The target is a phage tail assembly chaperone from Rhizobium, possibly a single domain of it.

Target sequence: MPEEAEPQGWDGYLWRAWNALKFDRNYPGMGGETPISYTAYARYADDHGIRGEEFEFFLKMMQAIDDEWLSWRAEQRRREEEASKNRRNA

Starting nanobody, numbered sequentially along the chain: QVQLVESGGGLVQAGGSLRLSCAASGSGSGIPIVGWYRQAPGKQRELVAAILTRTLSYYADSVKGRFTLSRDNAKNTVYLQMNSLKPEDTAVYYCNVQGDGDYWGQGTQVTVSS

Predicted starting complex, target first:
């Protein structure tokens, strides 16, 4: 039996935090998206009473989510660049 | 632009099963962050399940052990397997995909009769 992804002792708050913070970065105009900043995570955590060990867990999980998202975006930009090159040269 | 199509809803007796699909098209290949919401008439939309990373998923307490997320990256499709359905699960189910923007499907009705 495959192991489902294990709940991390959270009640959906990572999803809520992601939705609140996902725009707190630079979006492409001159390059790729930047990571959500530590300051954004720290301010969100302060506003929600997330401190100490809870903050360390929060930060680790949020950065992992963001890292996968950024990796996906980099792949999408690569595919778009390749498609654009093919159109110009066809 | 990402377009989403939910499917798999329908009428089922209590205790039955349905599998919902959320298929992404356009530039949506491999989108990593997907949530399923549901909304019953007169109620607020609620998150029931979500994928946040390849190894991190969320399930609302009301569906844990009964609903299971899975993903087929070759088809750009996320599935919500719903087992042991209850009348309380009756709702319109929506997928939400967190790509380069916030994308929503049209919704698929799930009706569970007692």

All structures and binding effects described here are computed, not measured.

The first design makes the substitution G99→A in the nanobody's CDR3, where the glycine backbone hydrogen-bonds to target W69. It ranks about level with the starting sequence, which remains the parent. Alanine keeps that bond and adds contact with target W72, while binder R54 loses its salt bridge to target E68. A methyl group seems to fit here without making much difference.

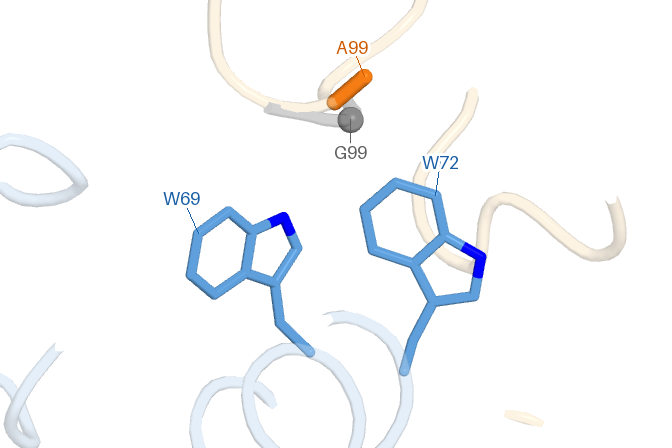
G99→A beside target W69 and W72, with the old side chain in gray, the new one in orange and target residues in blue. In every panel, a dashed line is a polar contact in that particular model; the description keeps to bonds found in a majority of the models.

The next design combines A50→Y/L52→Y/Q98→E. In CDR2, A50 rests on target W15, and L52 lies against L14, W15 and I65. In CDR3, Q98 contacts target W15, W18 and K22 and hydrogen-bonds to N19, K22 and, through its backbone, W69. Predicted affinity falls sharply, and the model finds no reliable binding mode. The tyrosines may crowd W15, but the three effects cannot be separated.

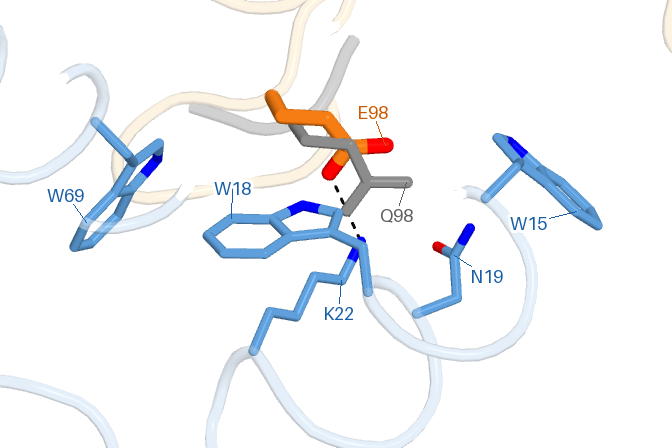
The site of Q98→E, with target W15, W18, N19, K22 and W69.

L52→V/Y58→N/G99→L alters the leucine that meets target L14, W15 and I65, a CDR2 tyrosine lying along target W10, D11 and G12, and the glycine bonded to W69. This design ranks far worse, and its placement on the target is uncertain. Smaller CDR2 side chains could leave hydrophobic surface uncovered, or leucine could be too large at 99.

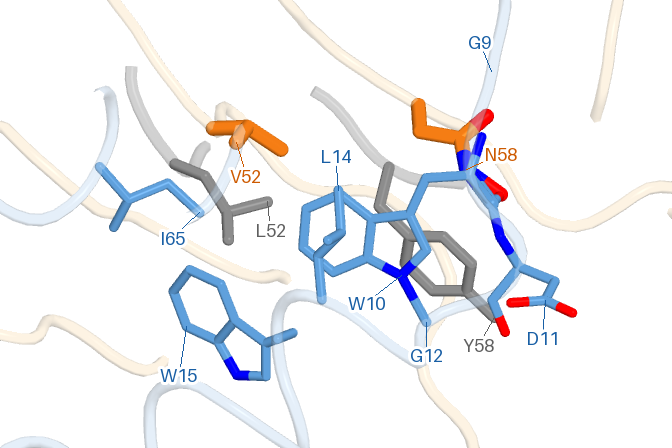
L52→V and Y58→N near target W10, D11, G12, L14, W15 and I65.

T53→L replaces a CDR2 threonine that sits against target I65 and E68. By the model, the design is much less likely to bind. Leucine touches A64 and I65 instead, and the nanobody shifts: its P32 gains contact with E68, but R54 no longer lies against that residue and S29 loses a backbone hydrogen bond to target Q76. The larger side chain probably cannot fit without displacing the loop.

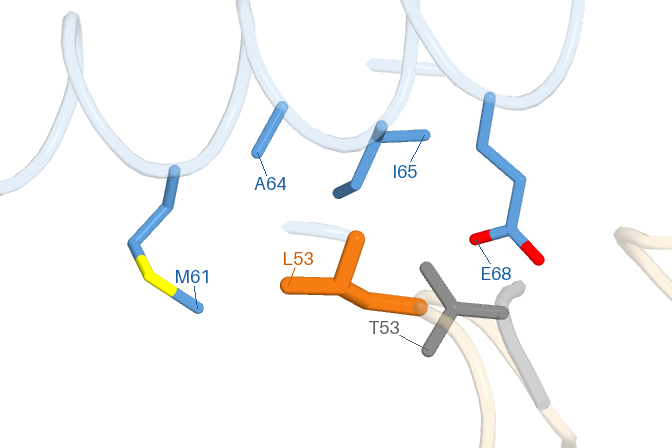
T53→L among target M61, A64, I65 and E68.

Q98→I exchanges the glutamine that contacts target W15 and W18 and bonds to N19, K22 and W69. The design ranks worse. Isoleucine retains contact only with W18 and K22, the hydrogen bonds from this position disappear, and binder L52 loses target L14. A compact, branched side chain apparently covers too little surface to make up for what glutamine provides.

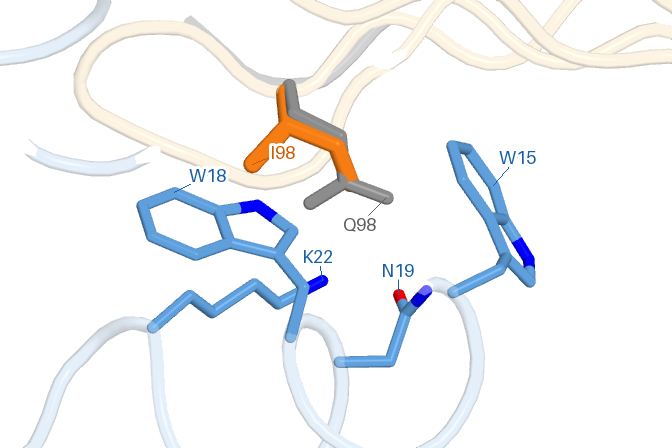
Q98→I facing target W15, W18, N19 and K22.

R54→K/Q98→F/G99→A changes that same glutamine, the glycine bonded to target W69, and a CDR2 arginine that holds target E68 through a salt bridge and a backbone hydrogen bond. Predicted affinity rises, and this design becomes the parent sequence. K54 keeps the backbone bond but not the salt bridge. F98 lies against target W18, K22, F23 and W69 and preserves the backbone bond to W69, while A99 reaches W72. In CDR1, S27 now touches W72, and G28 takes over the bond to Q76 from S29. A ring among aromatic neighbours is a plausible source of the gain, since G99→A alone is neutral, but Q98→F is not tested by itself.

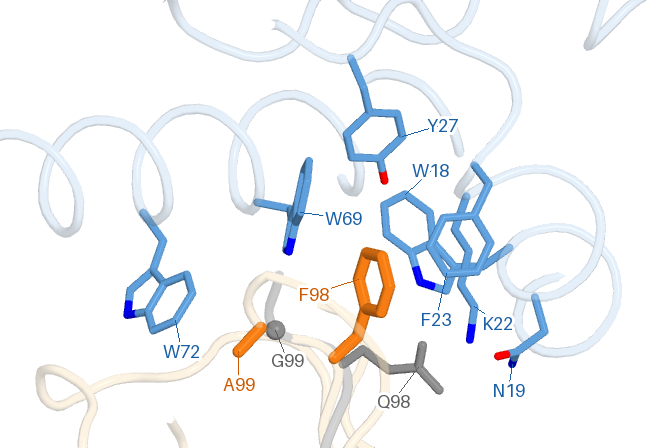
Q98→F and G99→A with target W18, K22, F23, W69 and W72.

In S27→D/D100→P/D102→R, the outgoing serine touches target W72, D100 only grazes R73, and D102 forms a salt bridge with K22. The result ranks far below the parent sequence, with no dependable model of the complex. Arginine at 102 would put a positive charge next to K22, and proline could distort CDR3, though neither is shown to be the cause.

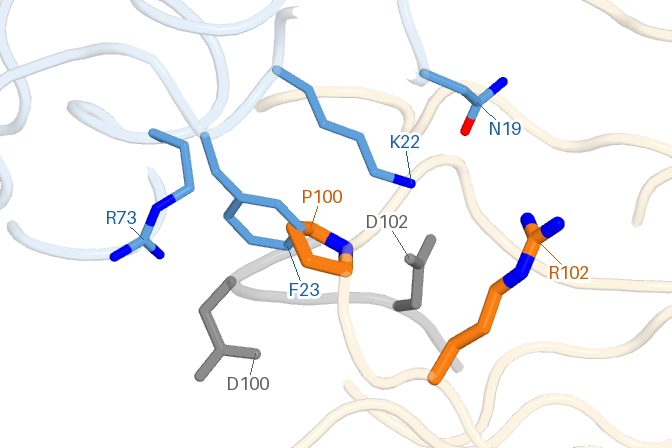
D100→P and D102→R, overlaid on the parent's pose, near target N19, K22, F23 and R73.

L52→I swaps the leucine against target L14, W15 and I65 for its isomer. Predicted affinity drops steeply. Isoleucine still meets W15 and I65 but trades L14 for D11. Binder L56 also gains contact with D11, and S27 loses W72. Because the two side chains are equally large and similarly hydrophobic, shape is the likely issue: branching next to the backbone may suit this site poorly.

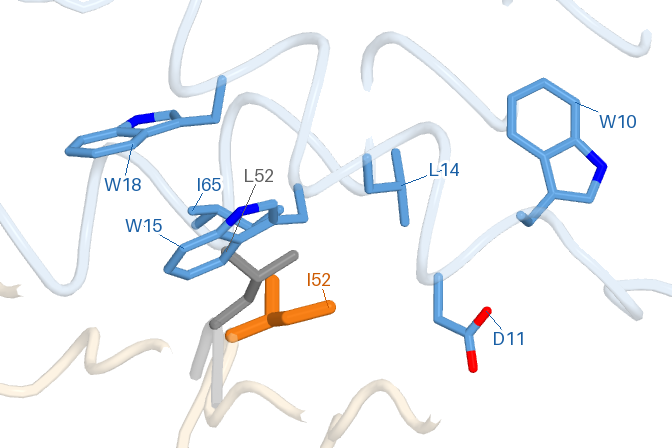
L52→I surrounded by target D11, L14, W15, W18 and I65.

S29→D/T55→A/Y58→K involves a CDR1 serine whose backbone bonds to target W72, a CDR2 threonine with no consistent contact, and the tyrosine over target D11 and G12. The model rates this design less likely to bind. D29 keeps the backbone bond and A55 remains uninvolved, while K58 touches D11 but not G12, and the binder moves on the target. Losing the flat ring over G12 may matter, although the other substitutions could contribute.

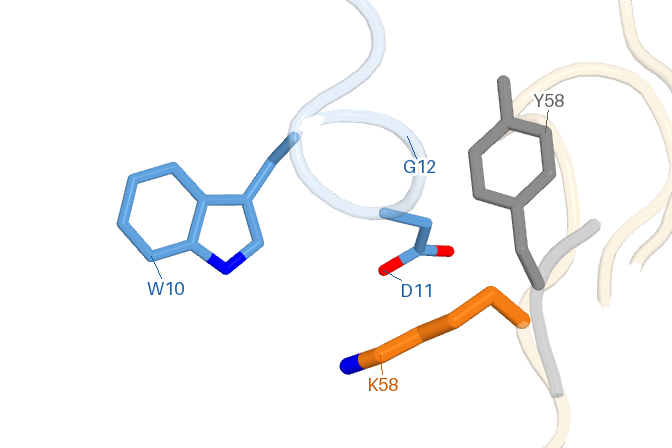
Y58→K next to target W10, D11 and G12.

G30→L puts a side chain on a CDR1 glycine that just brushes target W72. Predicted affinity is essentially unchanged, and the parent sequence stays. The L30 backbone bonds to W72, binder G28 bonds to R79, and S29 gains bonds to W72 and Q76, while S27 loses its W72 contact. The loop seems able to rearrange with little net effect.

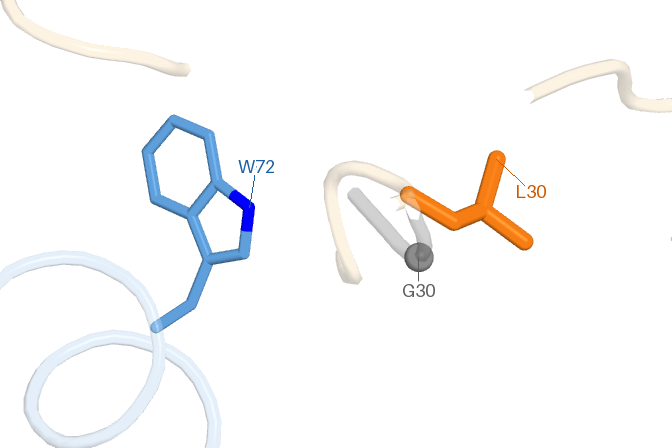
G30→L beside target W72.

F98→V shrinks the CDR3 residue that contacts target W18, K22, F23 and W69. It ranks below the parent sequence. Valine keeps the last three and the backbone bond to W69 but no longer reaches W18. The backbone bonds from binder G28 to Q76 and from A99 to W69 also go. Together with the isoleucine result, this suggests that the site needs more reach than a short, branched side chain offers.

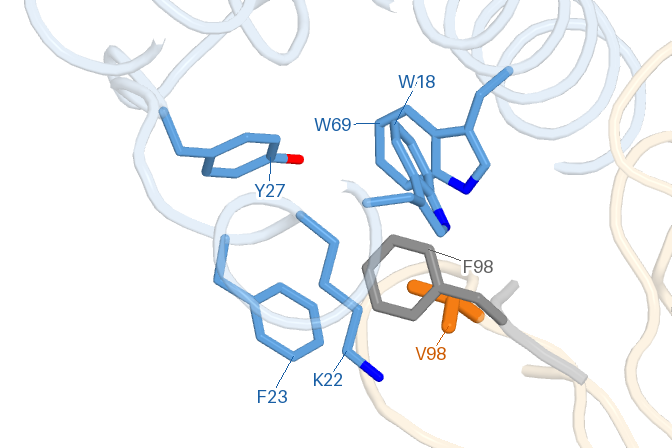
F98→V with target W18, K22, F23, Y27 and W69.

I33→Q replaces a CDR1 isoleucine nestled among target W15, W18 and W69. The design ranks better and is carried forward as the parent sequence. Glutamine contacts W15, W18 and I65 and hydrogen-bonds to the backbone of I65. Binder Y37 stops leaning on W15, though it still hydrogen-bonds to it, and A99 loses its bond to W69. Glutamine probably succeeds because it can lie along the tryptophans while its amide finds a polar partner in an otherwise hydrophobic site.

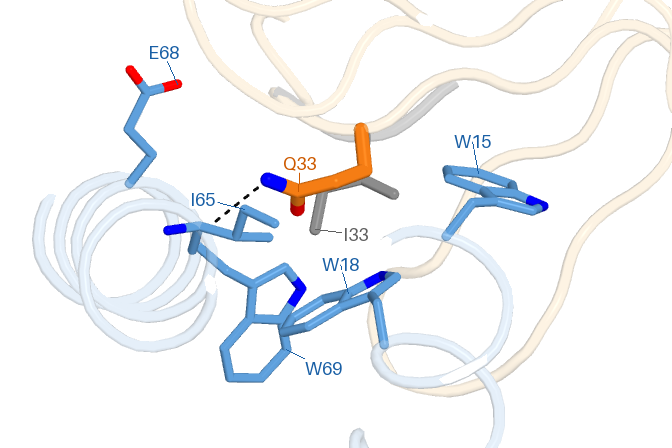
I33→Q among target W15, W18, I65, E68 and W69.

K54→R restores the original arginine where lysine now lies against target E68 and bonds to it through the backbone. The ranking hardly moves, so lysine stays. Arginine keeps both interactions and recovers the salt bridge, which seems to add little, perhaps because water competes for the charges.

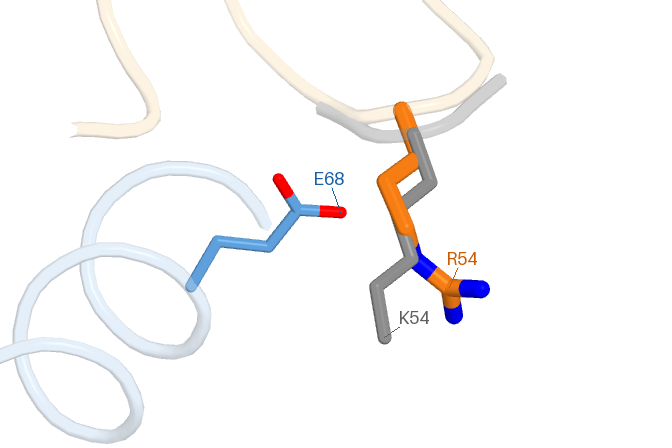
K54→R beside target E68.

I31→L/T53→I/L56→F changes a CDR1 isoleucine resting on target W72, the threonine against I65 and E68, and a CDR2 leucine in faint contact with D11, L14 and M61. This design is far less likely to bind, by the model. L31 scarcely reaches W72, I53 adds A64 to the threonine's contacts, and F56 meets W10, D11 and M61. Extra bulk at 53 is a suspect, given T53→L, but the weakened W72 contact or the new ring could also be responsible.

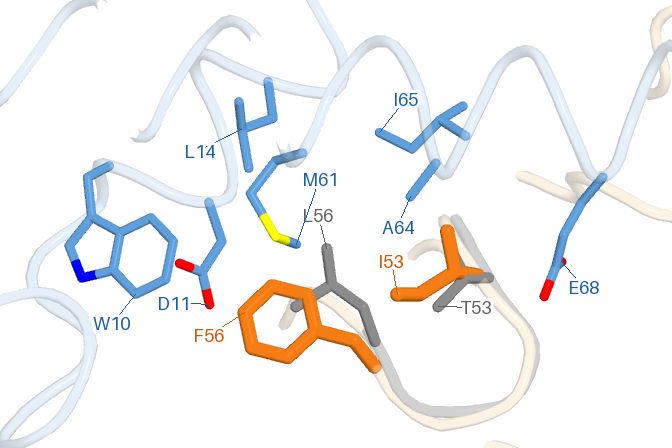
T53→I and L56→F near target W10, D11, M61, A64, I65 and E68.

S29→G/L56→G/A99→S alters the serine bonded to target W72, the leucine that skims D11, L14 and M61, and the alanine touching W72. Predicted affinity holds steady, and the parent sequence is retained. G29 keeps the backbone bond, S99 still meets W72, and G56 only grazes target W10, which binder L52 and T53 now contact. The side chains at 29 and 56 appear dispensable, at least in this combination.

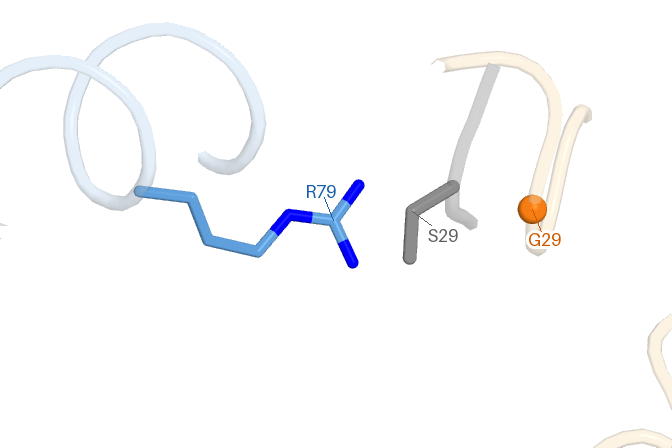
S29→G near target R79.

G30→D places an acid at the glycine that lightly touches target W72. It ranks alongside the parent sequence and is not adopted. Aspartate forms a salt bridge with target R79, but a charge pair at the edge of the interface probably gains about as much as it costs in lost hydration.

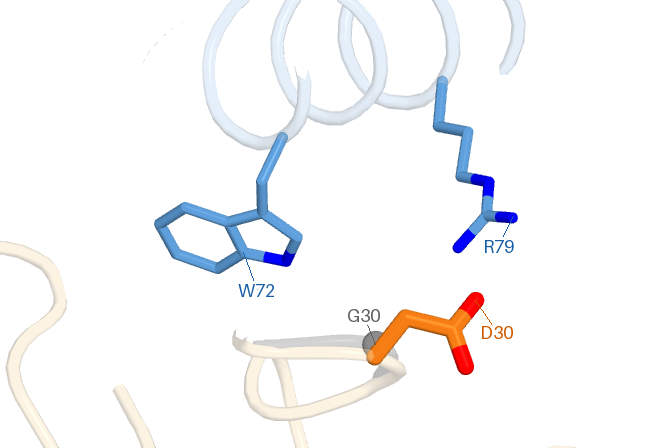
G30→D with target W72 and R79.

The best design overall carries I33→Q/R54→K/Q98→F/G99→A. It ranks far better than the starting nanobody, and its interface is predicted with confidence.

Final sequence: QVQLVESGGGLVQAGGSLRLSCAASGSGSGIPQVGWYRQAPGKQRELVAAILTKTLSYYADSVKGRFTLSRDNAKNTVYLQMNSLKPEDTAVYYCNVFADGDYWGQGTQVTVSS

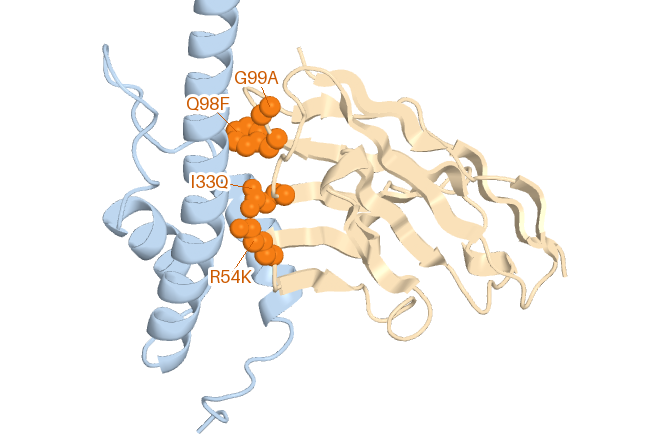
The final complex, with the target in pale blue, the binder in pale orange and side chains that differ from the start as orange spheres.

The predictions favor a binder that closely fits the target's helical, tryptophan-rich surface at W15, W18, I65, W69 and W72. At binder position 33 they prefer glutamine, which covers the tryptophans and bonds to the I65 backbone. At 98 they favor a large aromatic ring by target K22, F23 and W69, with short, branched residues doing worse. CDR2 fares best with leucine at 52 and the small threonine at 53.

The best model also retains binder Y37, L47 and A50 around target W15, I31 and P32 on W72, Y58 over D11 and G12, and D102 paired with K22, although none is tested alone. Position 30 accepts varied side chains, 54 takes lysine or arginine, and 99 tolerates small residues. Added salt bridges to target E68 or R79 bring no predicted gain. The clearest changes to avoid are isoleucine at 52, more bulk at 53, and valine or isoleucine at 98.